User: The target is a CopG family transcriptional regulator from Cyanophyceae: MKQSTKNALNRAYVSLQRIVNELYREVDKAVDNGDYADVSLLEARAERLFEEAEAIIVVIAEQENGR

The starting antibody Fv, with VH and VL each numbered sequentially, is: VH: EVQLVQSGAEVKKPGSSVKVSCKASGYTFNRLAISWVRQAPGQGLEWMGEIIPILDITYYAQKFQGRVTITADESTSTAYMELSSLRSEDTAVYYCARKARATDPDGDYWGQGTLVTVSS VL: NFMLTQPHSVSESPGKTVTISCTRSSGNIRAKFLQWYQQRPGSAPTTVIYRGSDRPSGVPDRFSGSIDSSSNSASLTISGLKTEDEADYYCQSYDYDRRSDVFGGGTKLTVL

The two are predicted to dock like this:
């Protein structure tokens, strides 16, 4: 794997984790406001994106080490 | 089987530094975060920081920012934690732990701990 | 940032059931990021529950975990208590804003 591709995937990981943090902040606001439908919606998206961020680590490891 | 084997106990003087190693085996080292957690005598667990080796990304607890450095050597499957400007309250057992992935059925794995004693 | 508060100690007789609570001070407690560790004297911690309610291989099913969103707390329940369960127990979660782990203060379980 090219270093430029790895650098792009590293940036994608960091950006996804930032977005996940923002969504969980919005969940906290929705809980405070009693908007529990919004809580469920935001939580589901945050969890999905967190898993995609973790999947980037797997992809990089597979491409570099065959592991 | 997954194993995390840490370096031996150390006795240090105040103002010095200590570097604890954590050698991993039984899994793909660079895929999973390695955390460092300490426990002072009779006290609870305190998270210090972590590294994601393949990304070379580190996160530190605010309390230790500026004093702690966490590194990894992928070629030797070894993580390191260095704590500088040691004080007597830094006397603790220092653990490394490998973080579980979502698909990992066994949870986190912990090293055996390294006692660091800071005394004059 | 938040704290996780646990009772300092709990005790119960062999064969009985004990529940250890873990209350998050601000924000919302989430199963996905909640672990329970057992630490026997002189030993490293081991995972007994992860993701709020999942058991690692080798952990008996008498250990269970749950989340109560209304009280913003997690619970570790140990049924059929054995003397070997005598240990310190820690909950742990993740702080997204600081990208850091947070441990509860720990609970000493005594089996009498």
């Amino acid at each position: 794997m090219k270093q430029s591709t790895k650098n792009a995937l590293n940036r994608a990981y960091v950006s996804l984790q930032r977005i996940v943090n923002e969504l969980y902040r919005e969940v906290d606001k929705a809980v405070d406001n009693g908007d529990y439908a919004d809580v469920s919606l935001l939580e589901a998206r945050a969890e999905r994106l967190f898993e995609e961020a973790e999947a980037i680590i797997v992809v990089i490891a597979e491409q570099e080490n065959g592991r | 089987e997954v194993q995390l084997v840490q370096s031996g106990a150390e006795v240090k003087k105040p103002g010095s530094s200590v570097k604890v190693s954590c050698k991993a085996s039984g899994y793909t080292f660079n895929r999973l975060a390695i955390s460092w957690v300490r426990q002072a005598p009779g006290q609870g667990l305190e998270w210090m920081g972590e590294i994601i080796p393949i990304l070379d990304i580190t996160y530190y607890a605010q309390k230790f920012q500026g004093r702690v450095t966490i590194t990894a050597d992928e070629s030797t499957s070894t993580a390191y934690m260095e704590l500088s400007s040691l004080r007597s309250e830094d006397t603790a057992v220092y653990y490394c732990a490998r973080k579980a992935r979502a698909t990992d059925p066994d949870g986190d794995y912990w090293g055996q701990g390294t006692l660091v004693t800071v005394s004059s | 940032n938040f704290m996780l508060t646990q009772p300092h100690s709990v005790s119960e007789s062999p064969g009985k059931t004990v529940t250890i609570s873990c209350t998050r001070s601000s924000g919302n407690i989430r199963a996905k990021f909640l672990q329970w560790y057992q630490q026997r004297p002189g030993s490293a911690p081991t995972t007994v529950i992860y993701r709020g309610s999942d058991r690692p291989s080798g952990v008996p099913d008498r250990f269970s975990g749950s989340i109560d969103s209304s009280s913003n707390s997690a619970s570790l329940t140990i049924s059929g208590l054995k003397t070997e369960d005598e240990a310190d127990y820690y909950c742990q979660s993740y702080d997204y804003d600081r990208r850091s782990d947070v441990f509860g203060g720990g609970t000493k379980l005594t089996v009498l």

All structures and effects on binding here are computed, not measured in an experiment.

VH L55 rests against target Y13 and I57. What does VH L55D do?

Advisor: It is predicted to weaken binding, so the starting design remains the template. The mutant cannot be placed reliably on the target, which leaves its contacts unknown. One plausible cost is putting a charged carboxylate beside an aromatic ring and an aliphatic side chain.

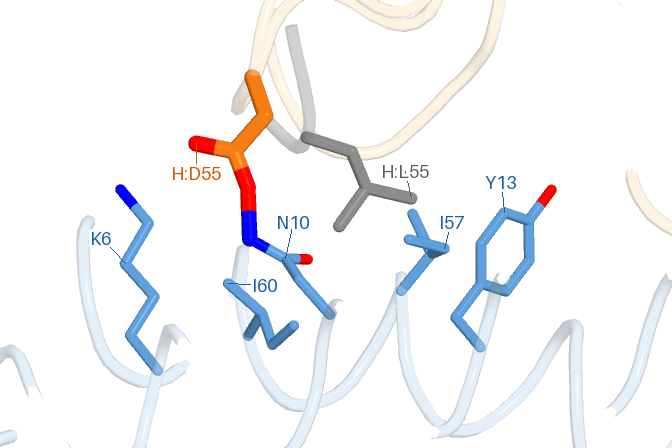
VH L55D, with the old side chain in gray, the new one in orange, and target K6, N10, Y13, I57 and I60 in blue. Dashes in these pictures mark polar contacts in a single prediction; only those that persist from model to model count as bonds in the text.

User: VL R30 lies against target Y24 and forms salt bridges with D28 and E43. How does VL R30Y fare?

Advisor: Computed binding is about the same, and the edit is not kept. The tyrosine touches target Y24, V27 and E43 and hydrogen-bonds to D28, while VH R101 adds packing against target E54. The new contacts may roughly offset the lost charge pairs.

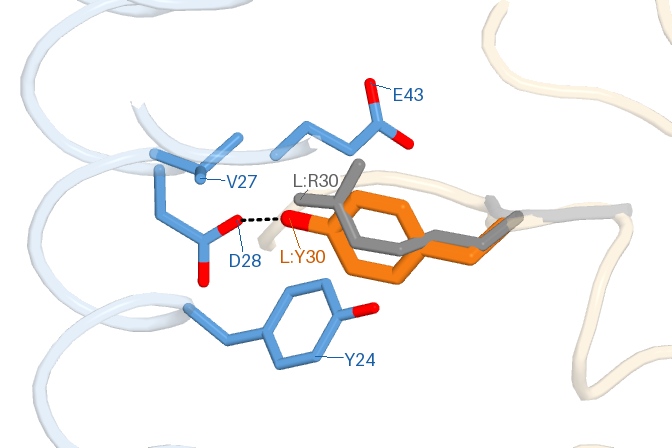
VL R30Y beside target Y24, V27, D28 and E43.

User: What about VH R101K, where the arginine makes a salt bridge with target E54?

Advisor: By the model, this mutant is about as likely to bind as the template, which stays. The lysine holds no stable contact, and VL K32 loses its salt bridge to target E51. Meanwhile VH R31 reaches target V58, and VL R30 hydrogen-bonds to the backbone of target Y24. The charge pair with E54 appears dispensable.

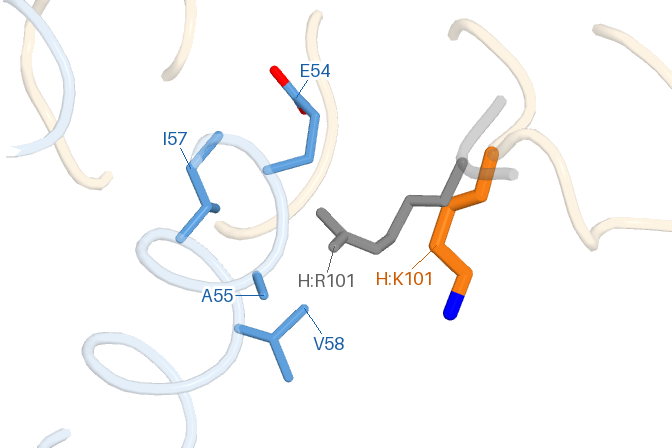
VH R101K with target E54, A55, I57 and V58.

User: VL R30P replaces the arginine that meets target Y24, D28 and E43. What happens?

Advisor: Predicted binding hardly moves, so the template is unchanged. Proline keeps only the contact with target Y24. VL R51 replaces VL K32 as the salt-bridge partner of target E51, and VH I54 loses a backbone hydrogen bond with target K6. As with tyrosine, the result suggests that the salt bridges of VL R30 add little.

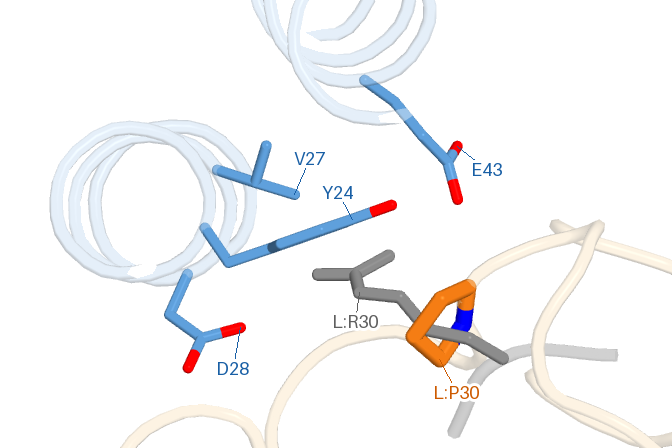
VL R30P near target Y24, V27, D28 and E43.

User: And VH R101L, again replacing the arginine paired with target E54?

Advisor: Computed binding goes up, and this mutant becomes the template. Leucine packs against target E54, which also gains a backbone hydrogen bond with VH A102. VH R31 meets target V58 and VL Y96 hydrogen-bonds to target Q17, while VL R30 loses its bridge to target E43. Since lysine brings no gain, a shorter nonpolar side chain may be what helps the CDR-H3 loop settle against the helix.

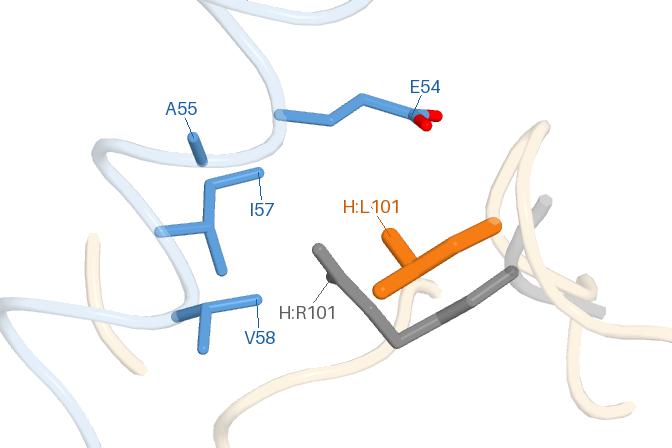
VH R101L alongside target E54, A55, I57 and V58.

User: VH R31 now touches target V58 and A61. What is the effect of VH R31D?

Advisor: The mutant is less likely to bind, by the model, and arginine stays. Aspartate finds no lasting contact, and neighboring VH N30 loses its hydrogen bond to target N65. Aspartate is probably too short to replace the packing of arginine, and its charge may suit this glutamate-rich helix poorly.

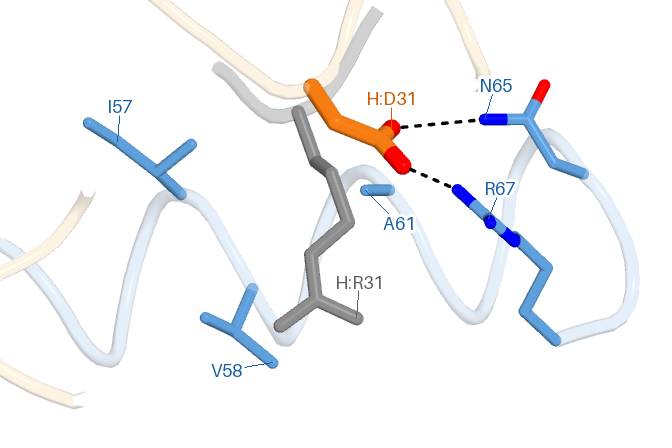
VH R31D with target I57, V58, A61, N65 and R67.

User: In the template, VH I54 sits against target I60, A61 and E64. What comes of VH I54A?

Advisor: Computed binding goes up sharply, and the edit joins VH R101L in the template. Alanine still touches target A61 and makes the backbone hydrogen bond with target K6 that is also seen in the starting design. VH N30 gains contact with target A61 too. A likely reading is that isoleucine crowds this spot, whereas a methyl group lets CDR-H2 fit comfortably.

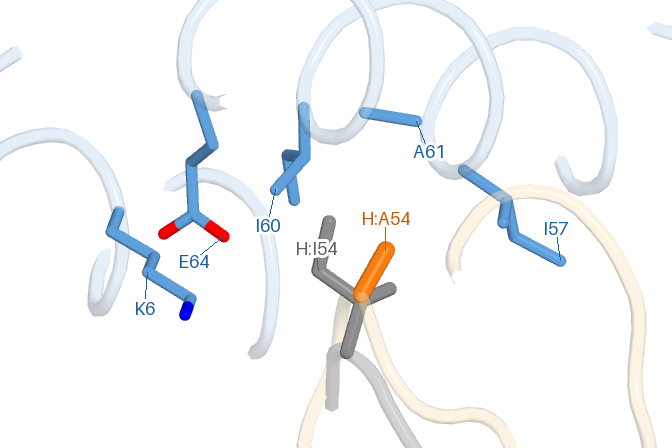
VH I54A among target K6, I57, I60, A61 and E64.

User: VL F33 contacts the rings of target Y24 and F50. How does VL F33I compare?

Advisor: It is predicted to weaken binding greatly and is dropped. Isoleucine has no persistent contact with the target. VL Y96 gains a backbone hydrogen bond with target N21 but leaves F50, and the salt bridge between VL K32 and target E51 is lost. The branched side chain seems to lack the reach and flat face needed in this aromatic cluster.

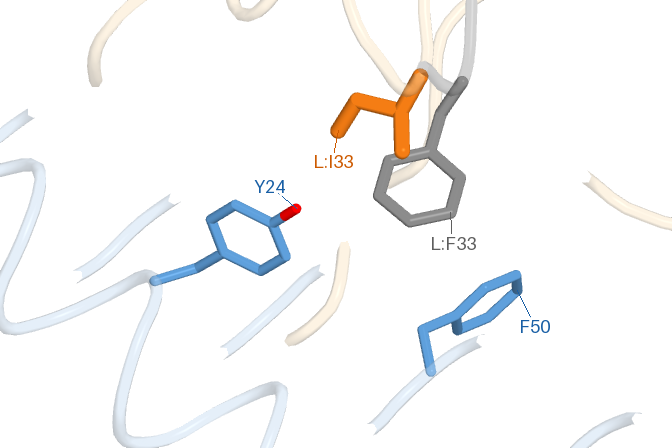
VL F33I with target Y24 and F50.

User: VL R99, in CDR-L3, leans on target Q17. What does VL R99S give?

Advisor: Computed binding goes down, so the template keeps arginine. Serine makes no steady contact, probably because it is too short to reach target Q17.

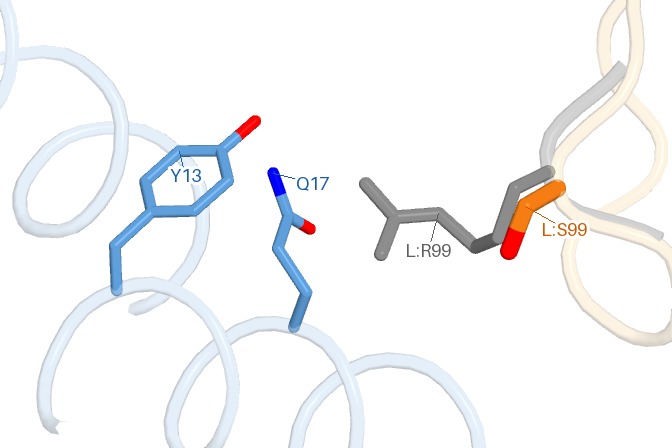
VL R99S near target Y13 and Q17.

User: VH N30 touches target A61 and hydrogen-bonds to N65. What about VH N30W?

Advisor: The model makes this mutant less likely to bind, and it is set aside. Tryptophan only grazes target I57 and A61, the bond to N65 is gone, and VH A102 loses contact with target F50. The large ring apparently gives up a polar contact without finding a place to pack.

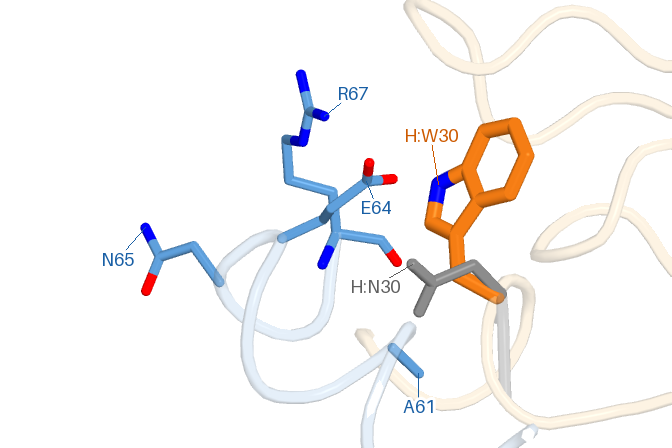
VH N30W beside target A61, E64, N65 and R67.

User: VH I57 lies on target Y13. How does VH I57W turn out?

Advisor: Computed binding goes down steeply, and the edit is rejected. Tryptophan touches target Y13 and also V14, but VH I52 loses its own contact with Y13. The added bulk may disturb the way CDR-H2 fits around that tyrosine, outweighing the extra contact.

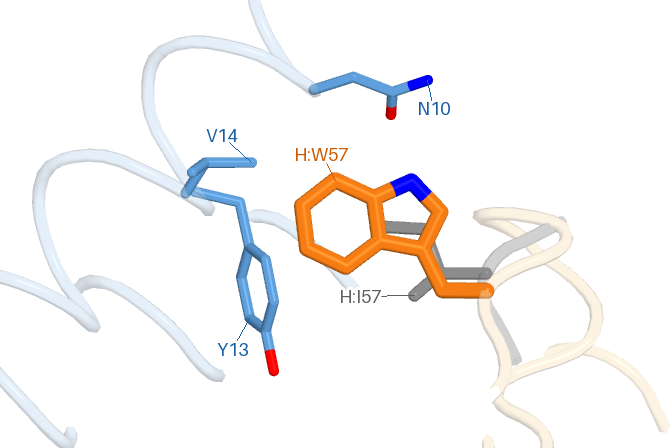
VH I57W with target N10, Y13 and V14.

User: And VH I57L, at the same contact with target Y13?

Advisor: Predicted binding is essentially unchanged, so isoleucine remains. Leucine rests on target Y13 as well, which suggests that the site accepts different branching if the size stays similar.

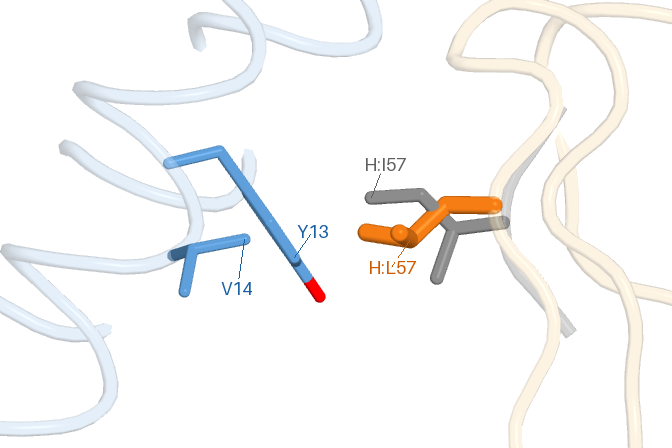
VH I57L next to target Y13 and V14.

User: VL Y96 hydrogen-bonds to target Q17 and packs against V20, N21, Y24 and F50. What does VL Y96T do?

Advisor: Computed binding stays about level, and the template stands. Threonine touches target N21 and Y24 and hydrogen-bonds to N21. VL D97 adds a backbone hydrogen bond with target N21, while VL R30 loses its bond to the backbone of target Y24. The new polar contacts may compensate for the missing ring.

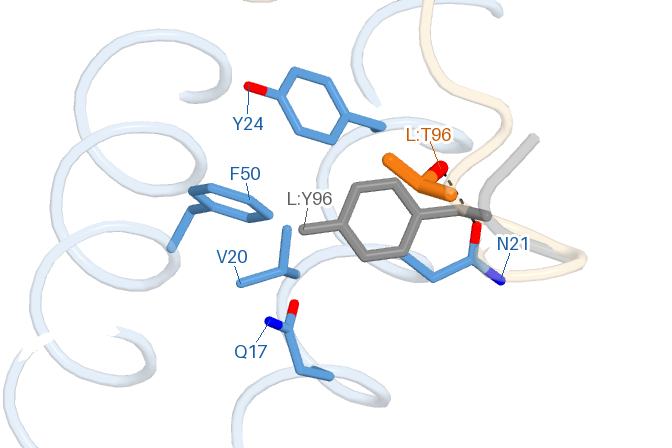
VL Y96T among target Q17, V20, N21, Y24 and F50.

User: What if VL F33V replaces the phenylalanine against target Y24 and F50?

Advisor: That is predicted to weaken binding, and phenylalanine stays. Like isoleucine, valine fails to hold a target contact, and here VL Y96 also comes away from target N21. Lost aromatic packing is again the likely cause, though the contacts do not clearly explain why valine costs less than isoleucine.

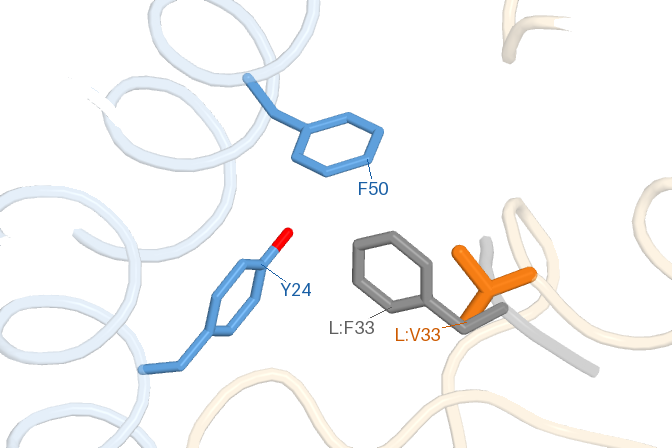
VL F33V beside target Y24 and F50.

User: VL Y96F removes the hydroxyl from the tyrosine that bonds to target Q17 and touches V20, N21, Y24 and F50. What is the result?

Advisor: The edit is predicted to strengthen binding and is carried into the template. Phenylalanine keeps the packing against target V20, N21, Y24 and F50, although the Q17 bond goes, as does the salt bridge from VL K32 to target E51. The contacts alone do not explain the gain. Perhaps stripping water from the hydroxyl costs more than its hydrogen bond repays.

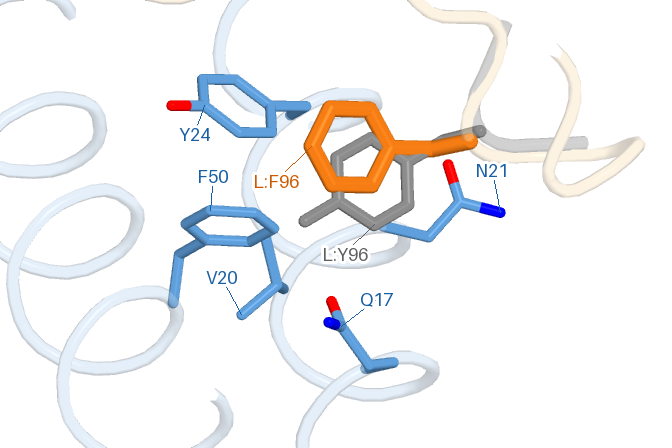
VL Y96F with target Q17, V20, N21, Y24 and F50.

User: VL F33 still meets target Y24 and F50 in this template. How does VL F33M do?

Advisor: Computed binding goes down, so the edit is left out. Methionine reaches target F50 but not Y24. Farther off, VH R31 takes over contact with target A61 from VH A54, and VH L55 loses target I60. A flexible nonpolar chain seems to replace only part of what the ring provides.

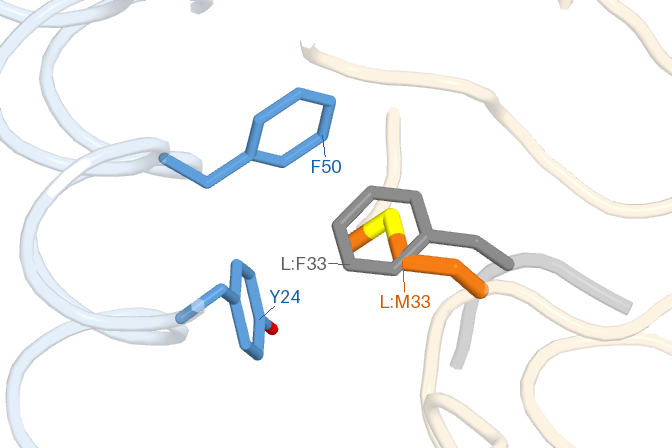
VL F33M near target Y24 and F50.

User: VH I52 packs against target Y13 and I57. What about VH I52L?

Advisor: The model shows no real difference in binding, and isoleucine is retained. Leucine touches only target Y13. VH N30 gains a hydrogen bond to target E64, and VL K32 regains its bridge to target E51. Against that, VH A54 leaves target A61, VH L55 leaves target I60, and VL N28 loses a hydrogen bond to target D28. These shifts may simply cancel.

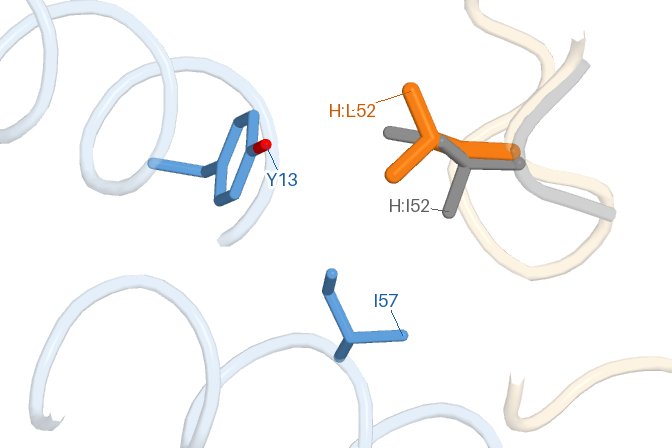
VH I52L with target Y13 and I57.

User: VH L55 now touches target N10, Y13, I57 and I60, and has a backbone hydrogen bond with N10. What does VH L55S do?

Advisor: Computed binding holds roughly steady, and the template keeps leucine. Serine gives up the packing but hydrogen-bonds to target N10. VH I57 picks up contact with target Y13, and VH E74 no longer sits near the like charge of target E64. The penalty for aspartate may therefore reflect its charge more than the loss of leucine, although the two mutants come from different templates.

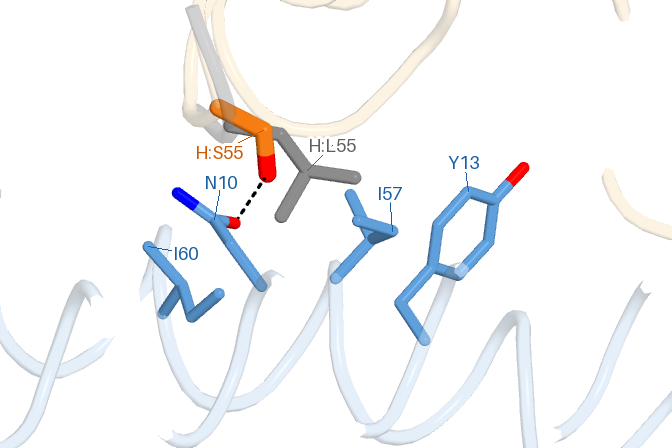
VH L55S beside target N10, Y13, I57 and I60.

User: Which design comes out best overall?

Advisor: The template carrying VH I54A, VH R101L and VL Y96F, which by the model is far more likely to bind than the starting design. Its sequence is: VH: EVQLVQSGAEVKKPGSSVKVSCKASGYTFNRLAISWVRQAPGQGLEWMGEIIPALDITYYAQKFQGRVTITADESTSTAYMELSSLRSEDTAVYYCARKALATDPDGDYWGQGTLVTVSS VL: NFMLTQPHSVSESPGKTVTISCTRSSGNIRAKFLQWYQQRPGSAPTTVIYRGSDRPSGVPDRFSGSIDSSSNSASLTISGLKTEDEADYYCQSYDFDRRSDVFGGGTKLTVL

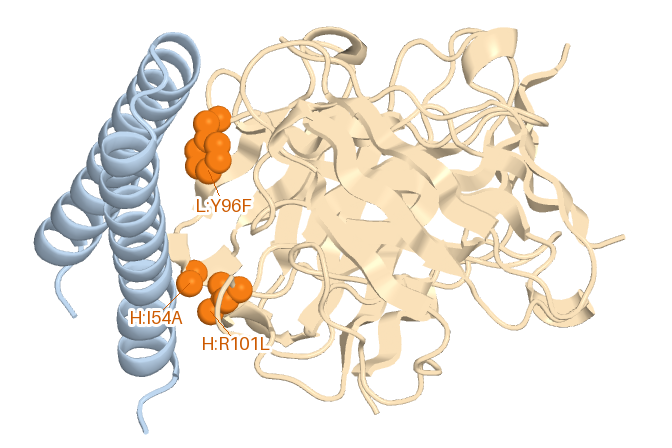
The whole final complex, with the target in pale blue, the binder in pale orange, and the side chains changed by VH I54A, VH R101L and VL Y96F as orange spheres.

User: What does this target want from a binder?

Advisor: The predictions favor nonpolar side chains sized to fit its helices. Target Y24 and F50 are best served by phenylalanines at VL 33 and VL 96. Near target A61, small alanine is strongly preferred to isoleucine at VH 54. Beside target E54, leucine at VH 101 does better than arginine or lysine, and around target Y13 either isoleucine or leucine suits VH 52 and VH 57.

They also favor keeping VH N30 for its hydrogen bond to target N65, and the long arginines at VH 31 and VL 99 for their reach to target V58 and Q17, respectively. VL 30 tolerates tyrosine or proline, and VH 55 tolerates serine.

The edits to avoid are aliphatic replacements at VL 33, tryptophan at VH 30 or VH 57, aspartate at VH 31 or VH 55, and serine at VL 99. Although this surface offers many acidic residues, predicted binding seems to depend more on a close, uncrowded fit than on salt bridges.